# Shaping a nanobody for rhamnose mutarotase

A loop aspartate, ringed by hydrogen bonds from the starting nanobody's CDR2, marks this site on rhamnose mutarotase from Dikarya.

Target: MTDHQKNTSTPSREAKRVCQVITIKAKYLDEYKQIHANAWPGVLDGLRRSHIIDFSIHFMPSPPYPATPQSTKHAGGGERDADPIAGLLITTFEYLGDDLEGDMARLAEDEETRRWWKLTDGMQKSLIEGATGSQDGPWWYECEEVFRME

Starting nanobody: QVQLVETGGGLVQPGGSLRLSCTASGFTFKISLMNWVRQAPGKGLEWLSGISRSGKNTYYADSVKGRFTISRDNAKNTLYLQMNSLQPDDTAVYFCAKEKFLFPFSTFGLDRLDYWGQGTQVTVSS

Structure prediction before any mutation:
Amino acid sequence: MTDHQKNTSTPSREAKRVCQVITIKAKYLDEYKQIHANAWPGVLDGLRRSHIIDFSIHFMPSPPYPATPQSTKHAGGGERDADPIAGLLITTFEYLGDDLEGDMARLAEDEETRRWWKLTDGMQKSLIEGATGSQDGPWWYECEEVFRME
Amino acid sequence: QVQLVETGGGLVQPGGSLRLSCTASGFTFKISLMNWVRQAPGKGLEWLSGISRSGKNTYYADSVKGRFTISRDNAKNTLYLQMNSLQPDDTAVYFCAKEKFLFPFSTFGLDRLDYWGQGTQVTVSS
């Protein structure tokens, strides 16, 4: 038997590995690192209650590739970046629960988690056009997994 | 169990309007990103529109921008698509669809959808 339009697999029944990216504003990079060195205990507890393990955030400086010598896009020739980007934040984690939507719904209702996300939203800039923050719409870009070896 | 039930389709003349509804159950609707997609006869799926959790931000494919309006009522667990200035090329089965993931990890697009309903037929014909 099948879900209506999905007949092959239901990913909610197996461990999931997630990789997501967002950009970090240059002026907040140091603060971002500092607050994660002293992450609020209630935020960490929220992640644990949500069956999230092996959670890490990596920083890749921008530009991640060599600029052409004659490019002015990064320097903004006749324009300046209002909030220059320092690079990418890359988050990975595994989810080991059996009710991802339920766990995420409960996490999204946690007041300390909501205050944390409001703080970190202000430091980040989404790669998704039109995004306004993590609490209303798309925010982090989820990367496609192209290979896994056990 | 996730259920999405589309209603409001039907036969309409060119230039006409229809409002589709989608009633959701079995998941936390208010934190889910929602979409409309369609499938014309003999064609693949086409993503049409997406909407943020609060409904404040809406997103449209170029083919429907300016003619279609997505909205949601989180108190009623209902998603809507107002379709104006309908043309014969809009003839299709229309599906409401739930994104694979929740806060804060979501994006829009066909490759991100994990559940959709049975669809509702819209036929634009004189």
């Amino acid at each position: 038997m099948t879900d209506h339009q999905k007949n092959t697999s239901t990913p909610s029944r197996e461990a999931k590995r997630v990789c997501q990216v967002i950009t970090i504003k240059a002026k907040y990079l140091d603060e971002y690192k500092q607050i994660h060195a002293n992450a609020w205990p209630g935020v960490l507890d929220g992640l644990r209650r949500s069956h999230i393990i092996d959670f890490s955030i990596h920083f890749m400086p921008s530009p991640p590739y060599p600029a052409t010598p004659q490019s002015t896009k990064h320097a903004g020739g006749g324009e300046r970046d209002a909030d220059p980007i320092a690079g990418l934040l890359i988050t990975t984690f595994e989810y080991l629960g059996d009710d991802l939507e339920g766990d995420m719904a409960r996490l999204a209702e946690d007041e300390e988690t909501r205050r944390w996300w409001k703080l970190t939203d202000g430091m980040q800039k989404s790669l998704i056009e039109g995004a306004t923050g993590s609490q209303d719409g798309p925010w982090w870009y989820e990367c496609e997994e192209v290979f896994r070896m056990e | 169990q996730v259920q999405l039930v589309e209603t409001g389709g039907g036969l309409v003349q060119p230039g006409g309007s229809l409002r589709l509804s989608c009633t959701a159950s079995g998941f936390t609707f208010k934190i889910s990103l929602m979409n409309w997609v369609r499938q014309a006869p003999g064609k693949g799926l086409e993503w049409l529109s997406g909407i943020s959790r609060s409904g404040k931000n809406t997103y449209y494919a170029d083919s429907v921008k300016g003619r279609f309006t997505i909205s949601r009522d989180n108190a009623k667990n209902t998603l809507y698509l107002q379709m104006n200035s309908l043309q014969p090329d809009d003839t299709a089965v229309y599906f409401c669809a739930k994104e694979k993931f929740l806060f804060p990890f979501s994006t829009f697009g066909l490759d991100r959808l994990d559940y959709w309903g049975q669809g509702t037929q819209v036929t634009v014909s004189s």

All structures and binding effects here are computed, not measured. Every change is to the nanobody, and numbering is sequential along each chain.

## Variant 1

Problem: In CDR3, Phe101 rests against target Glu142, and Pro104 against target Trp117 and Trp140. What do Phe101Asn and Pro104Val do?

Solution: They are predicted to impair binding, and no reliable pose emerges. Losing either ring could be responsible.

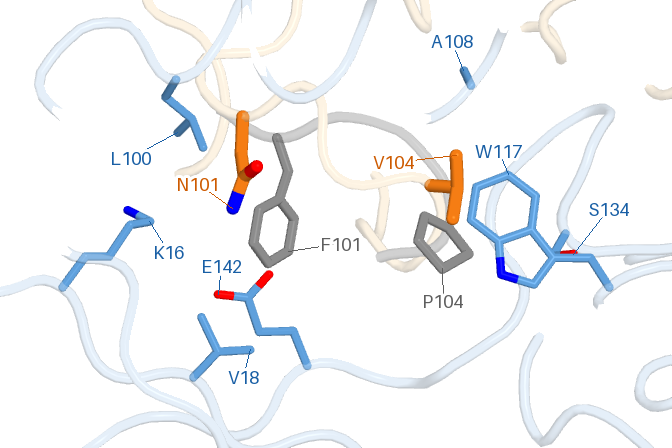
Phe101Asn and Pro104Val near target Trp117 and Glu142, with old side chains gray, new ones orange and target residues blue. Dashes in these pictures mark polar contacts in a single prediction; the discussion ignores those that don't recur across predictions.

## Variant 2

Problem: Beside Pro104 and its tryptophan contacts, Phe105 meets target Gln20 and Phe93. How do Pro104Tyr and Phe105Val fare?

Solution: The pair scores below the starting design. Its placement is uncertain, but shifting the aromatic ring along the loop may spoil the fit.

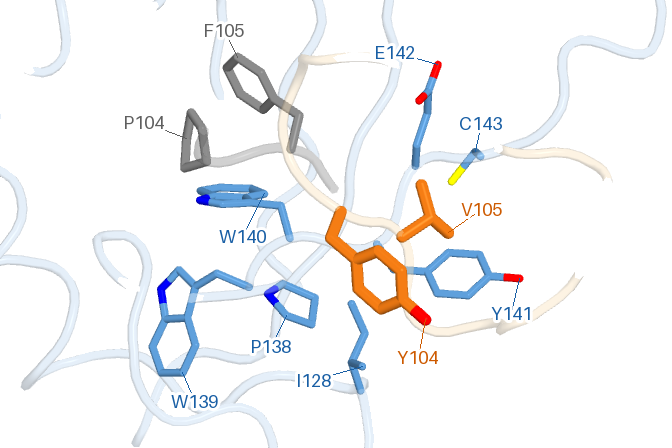
Pro104Tyr and Phe105Val, overlaid on the earlier pose, near target Trp139 and Trp140.

## Variant 3

Problem: CDR2's Arg53 hydrogen-bonds to target Ser134 and Asp136, while CDR3's Phe103 touches target Ala108 and Trp117. What follows from Arg53Pro and Phe103Gly?

Solution: The predicted effect is negative, with no dependable pose. Proline lacks a backbone NH and glycine has no side chain to pack, so either could hurt.

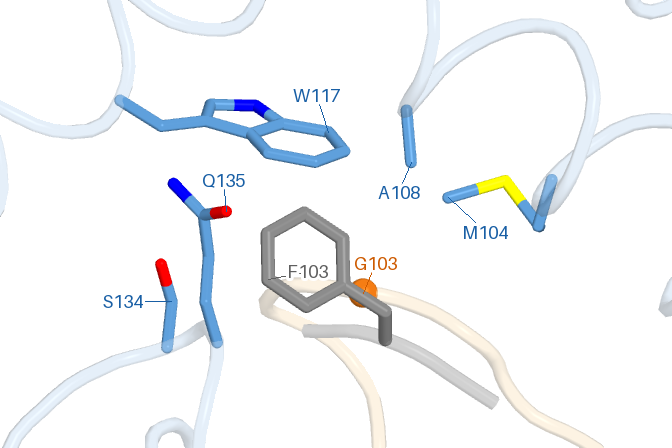
Phe103Gly near target Ala108 and Trp117.

## Variant 4

Problem: Gly55 and Lys56 in CDR2 only graze target Asp136. What about Gly55Arg with Lys56Ile?

Solution: This variant comes out behind in the prediction and cannot be placed reliably. The turn may need glycine's flexibility, though neither change is isolated.

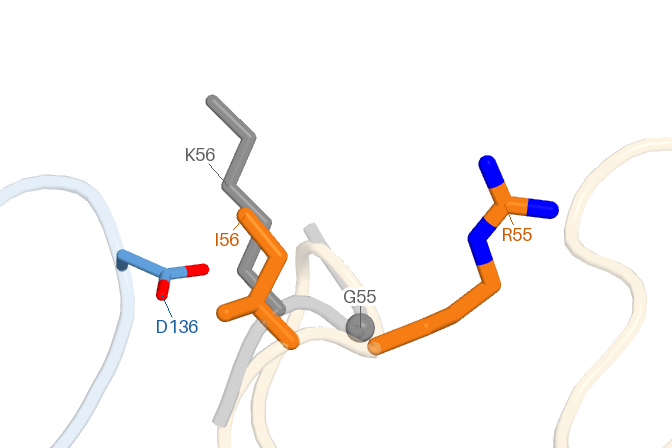
Gly55Arg and Lys56Ile beside target Asp136.

## Variant 5

Problem: CDR3's Ser106 brushes target Ile128 and Pro138 through Trp140. Does Ser106Asp matter?

Solution: It is predicted to be helpful and is carried forward. Asp106 forms a backbone-to-backbone hydrogen bond with target Trp139, and binder Phe105 gains target Phe55 and Thr91, although Pro104 loses its packing against target Trp140. The benefit may come from the loop resettling.

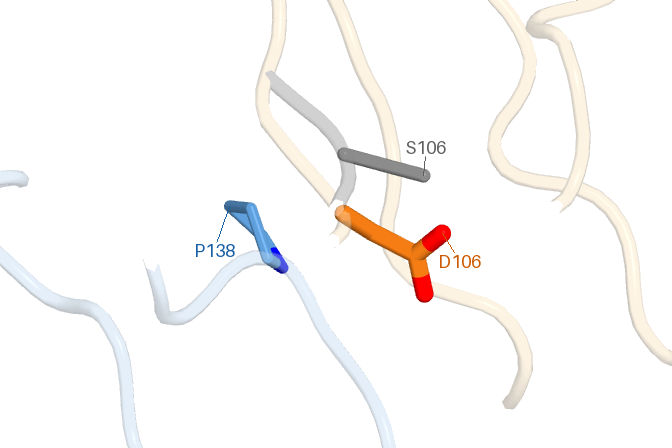
Ser106Asp beside target Pro138.

## Variant 6

Problem: Arg53 bonds to target Ser134 and Asp136, and Phe103 lies against target Ala108, Trp117 and Gln135. How do Arg53His and Phe103Val compare?

Solution: They score far below the best design so far, leaving the pose unresolved. As in variant 3, shorter side chains may fail to reach these partners.

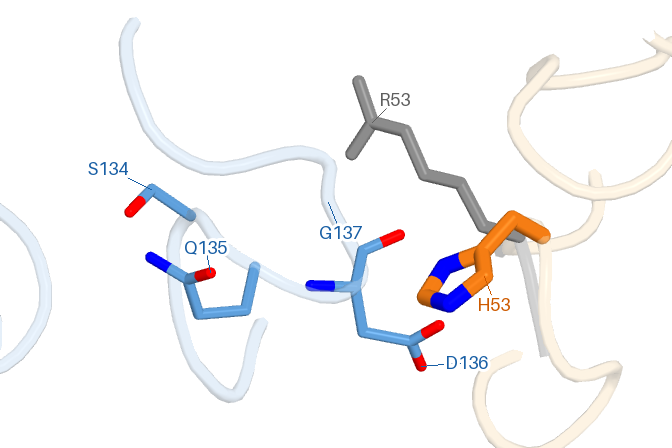
Arg53His, overlaid on the earlier pose, near target Ser134 and Asp136.

## Variant 7

Problem: Lys56 skims target Asp136, and CDR3's Lys100 has no steady partner. What happens with Lys56Glu and Lys100Met?

Solution: The predicted effect is positive, and both are kept. Met100 nestles against target Leu100, while Glu56 brings a like charge near target Asp136 and binder Asp106 loses its backbone bond. The new hydrophobic contact plausibly outweighs these costs, but the changes are not tested separately.

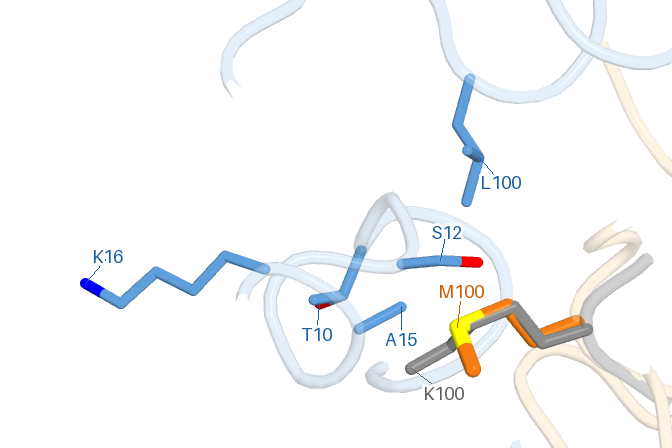
Lys100Met near target Ala15 and Leu100.

## Variant 8

Problem: Pro104 leans on target Trp117. What does Pro104Val do alone?

Solution: It is predicted to be very harmful, and no trustworthy pose results. In this particular loop sequence, proline's rigidity may maintain the shape.

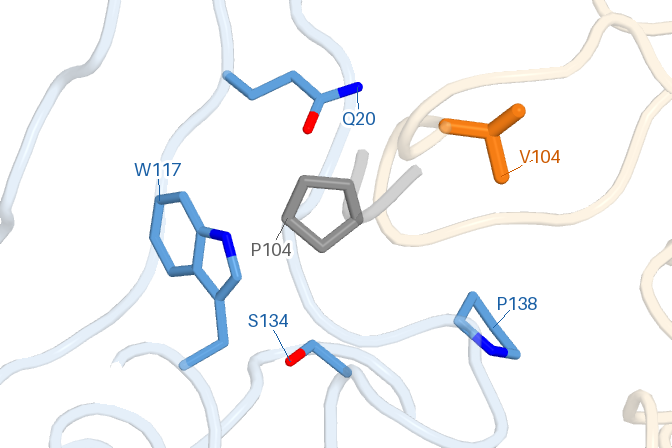
Pro104Val, overlaid on the earlier pose, near target Trp117 and Ser134.

## Variant 9

Problem: Phe101 now covers Met104, Ala105 and Ala108 on a target helix. How does Phe101Asn fare by itself?

Solution: It scores below the best design so far. Asn101 touches target Glu101 and hydrogen-bonds to it through the backbone, probably a poor trade for a ring on a nonpolar patch.

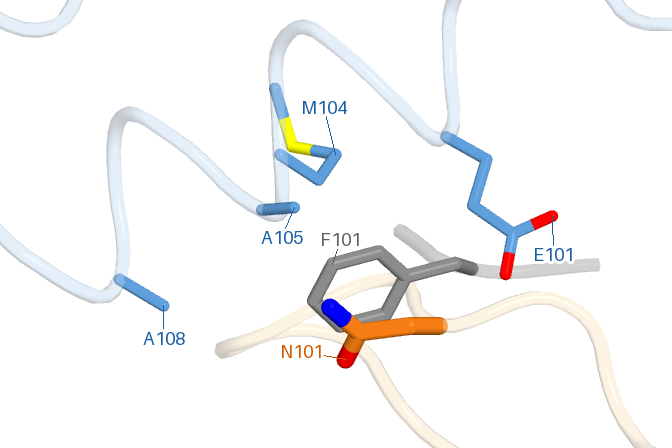
Phe101Asn beside target Glu101, Met104, Ala105 and Ala108.

## Variant 10

Problem: Pro104 contacts target Trp117, while Asp106 only skirts target Pro138 and Trp139. What if Pro104Val accompanies the reversion Asp106Ser?

Solution: The prediction puts this pair far behind, without a settled pose. Restoring serine evidently does not accommodate the valine.

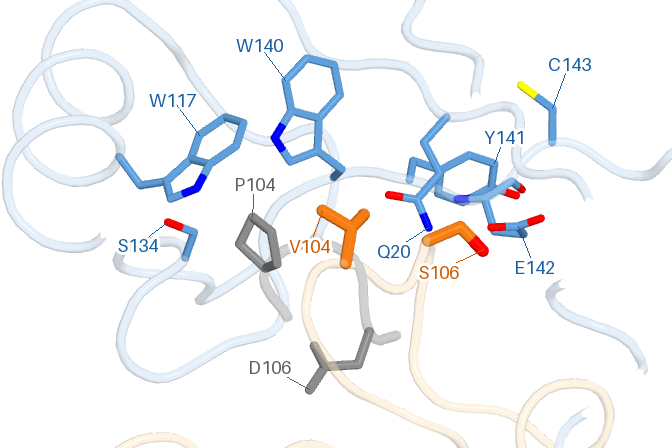
Pro104Val and Asp106Ser, overlaid on the earlier pose, near target Trp117 and Trp140.

## Variant 11

Problem: With Phe101 on the target helix and Asp106 lightly touching target Pro138 and Trp139, what do Phe101Asn and Asp106Ser do?

Solution: They are predicted to impair binding severely, and the pose is uncertain. The drop exceeds that of Phe101Asn alone, suggesting that Asp106 supports the loop despite its sparse contacts.

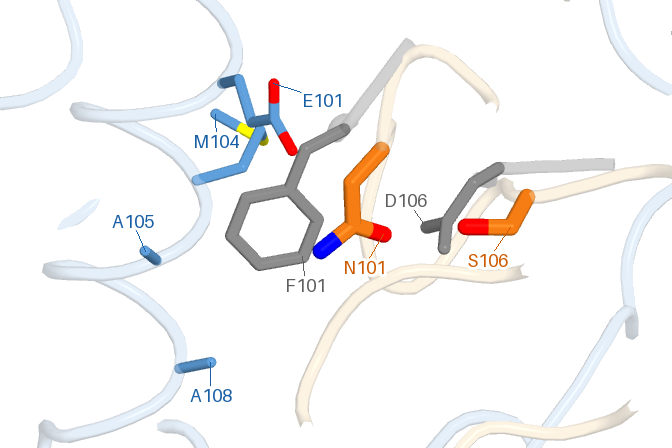
Phe101Asn and Asp106Ser, with target Met104, Ala105 and Ala108.

## Variant 12

Problem: CDR3's Glu99 has no lasting target contact, and Pro104 sits against target Trp117. What comes of Glu99Ser with Pro104Val?

Solution: The pair comes out far ahead in the prediction, and both are kept. Val104 touches target Trp117 and Ser134, and binder Arg53 gains hydrogen bonds to the target backbone at Ser134 and Gln135.

Only Ser99 separates this from variant 8, yet it has no steady partner, so its contacts do not explain the reversal. Perhaps it lets the loop adopt a shape that suits valine. Glu99Ser alone is untested.

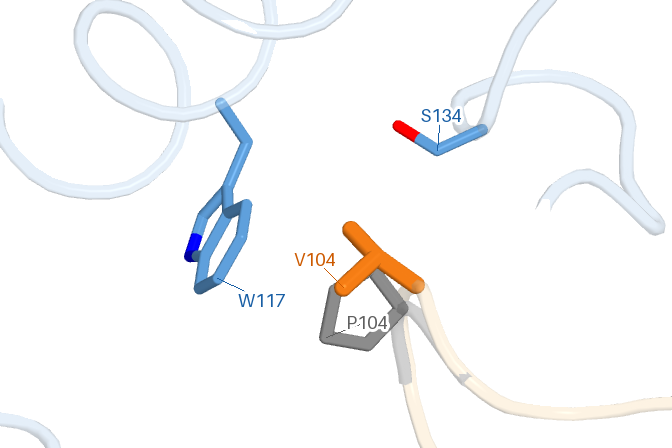
Pro104Val beside target Trp117 and Ser134.

## Variant 13

Problem: In CDR3, Phe108 rests on target Pro138, and Asp114 lies near the like-charged target Glu101. What is the effect of Phe108Val and Asp114Thr?

Solution: The predicted effect is strongly negative, with no clear placement. Losing the ring against proline may cost more than easing the repulsion returns.

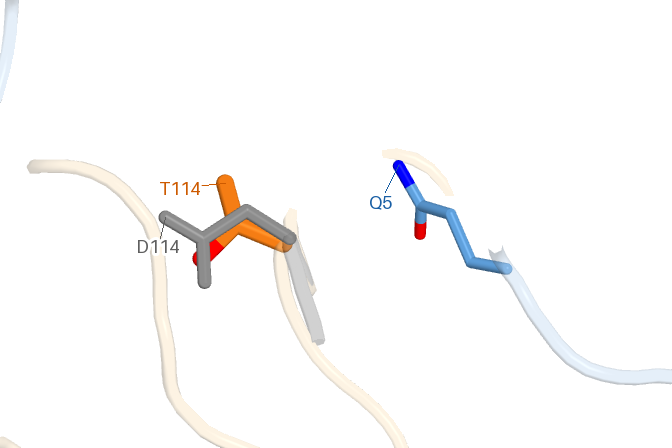
Asp114Thr, overlaid on the earlier pose, near target Gln5.

## Variant 14

Problem: CDR3's Arg112 forms a salt bridge with target Glu142 and bonds to the target backbone at Ala15 and Arg17. Tyr115 hydrogen-bonds to target Asn7. How do Arg112Trp and Tyr115His fare?

Solution: They score far below the best design so far and yield no credible pose. Tryptophan cannot replace arginine's charge, a likely cause, though histidine may contribute.

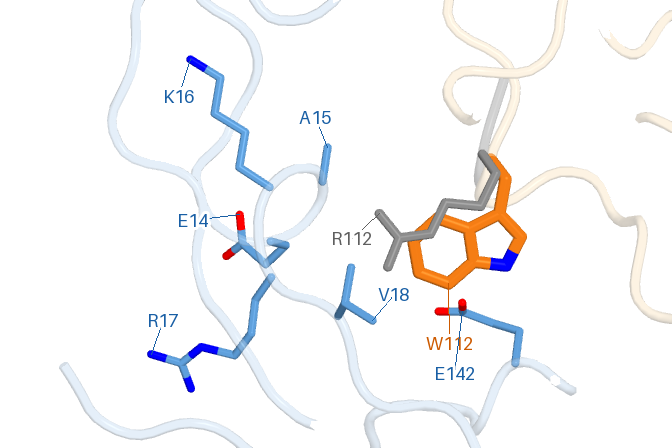
Arg112Trp, overlaid on the earlier pose, near target Ala15, Arg17 and Glu142.

## Variant 15

Problem: CDR2's Asn57 hydrogen-bonds to target Thr132 and Asp136, and CDR3's Thr107 touches target Glu142. What about Asn57Ser and Thr107Leu?

Solution: They are predicted to be very harmful, and the binding geometry is unclear. Serine may be too short for those bonds, or leucine may crowd the glutamate.

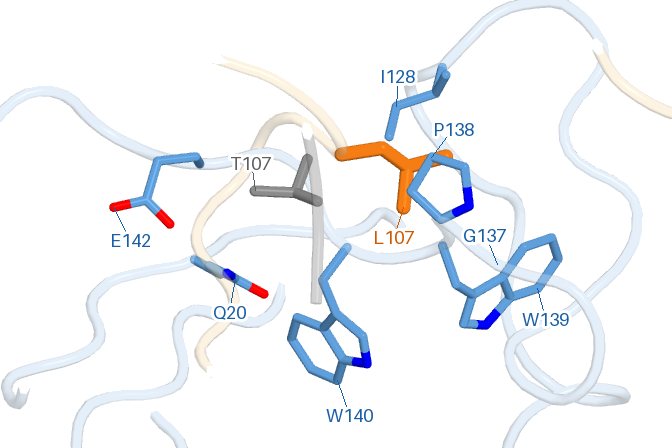
Thr107Leu, overlaid on the earlier pose, near target Trp140 and Glu142.

## What does this target want from a binder?

Variant 12 is the best overall and is predicted to bind far better than the start. It carries Lys56Glu, Glu99Ser, Lys100Met, Pro104Val and Ser106Asp.

Final nanobody: QVQLVETGGGLVQPGGSLRLSCTASGFTFKISLMNWVRQAPGKGLEWLSGISRSGENTYYADSVKGRFTISRDNAKNTLYLQMNSLQPDDTAVYFCAKSMFLFVFDTFGLDRLDYWGQGTQVTVSS

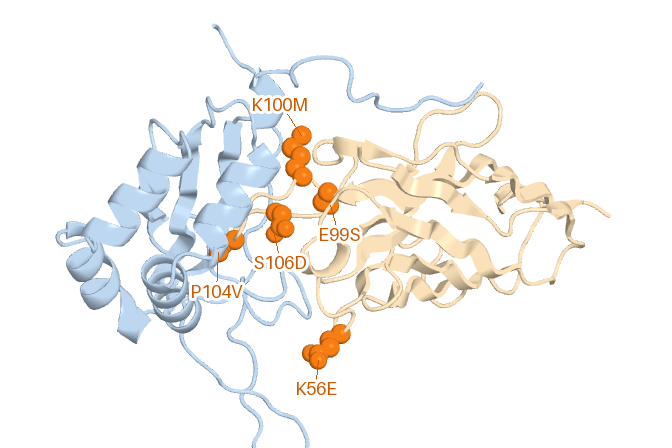
The final complex, with the target pale blue, the binder pale orange and changed side chains as orange spheres.

The predictions favor a hydrophobic CDR3: Met100 against target Leu100, Phe101 on the helix around target Met104, Phe103 and Phe105 around target Trp117, and Phe108 on target Pro138. Polar side chains suit the flanks, with Ser52, Arg53, Ser54 and Asn57 surrounding target Asp136, and Arg112 pairing with target Glu142.

Binder residues with little direct contact also appear to matter: Asp106 is preferred to serine, and Val104 is favored only alongside Ser99. The predictions argue against shrinking the phenylalanines or disturbing the polar anchors, although among those losses only Phe101Asn is tested alone.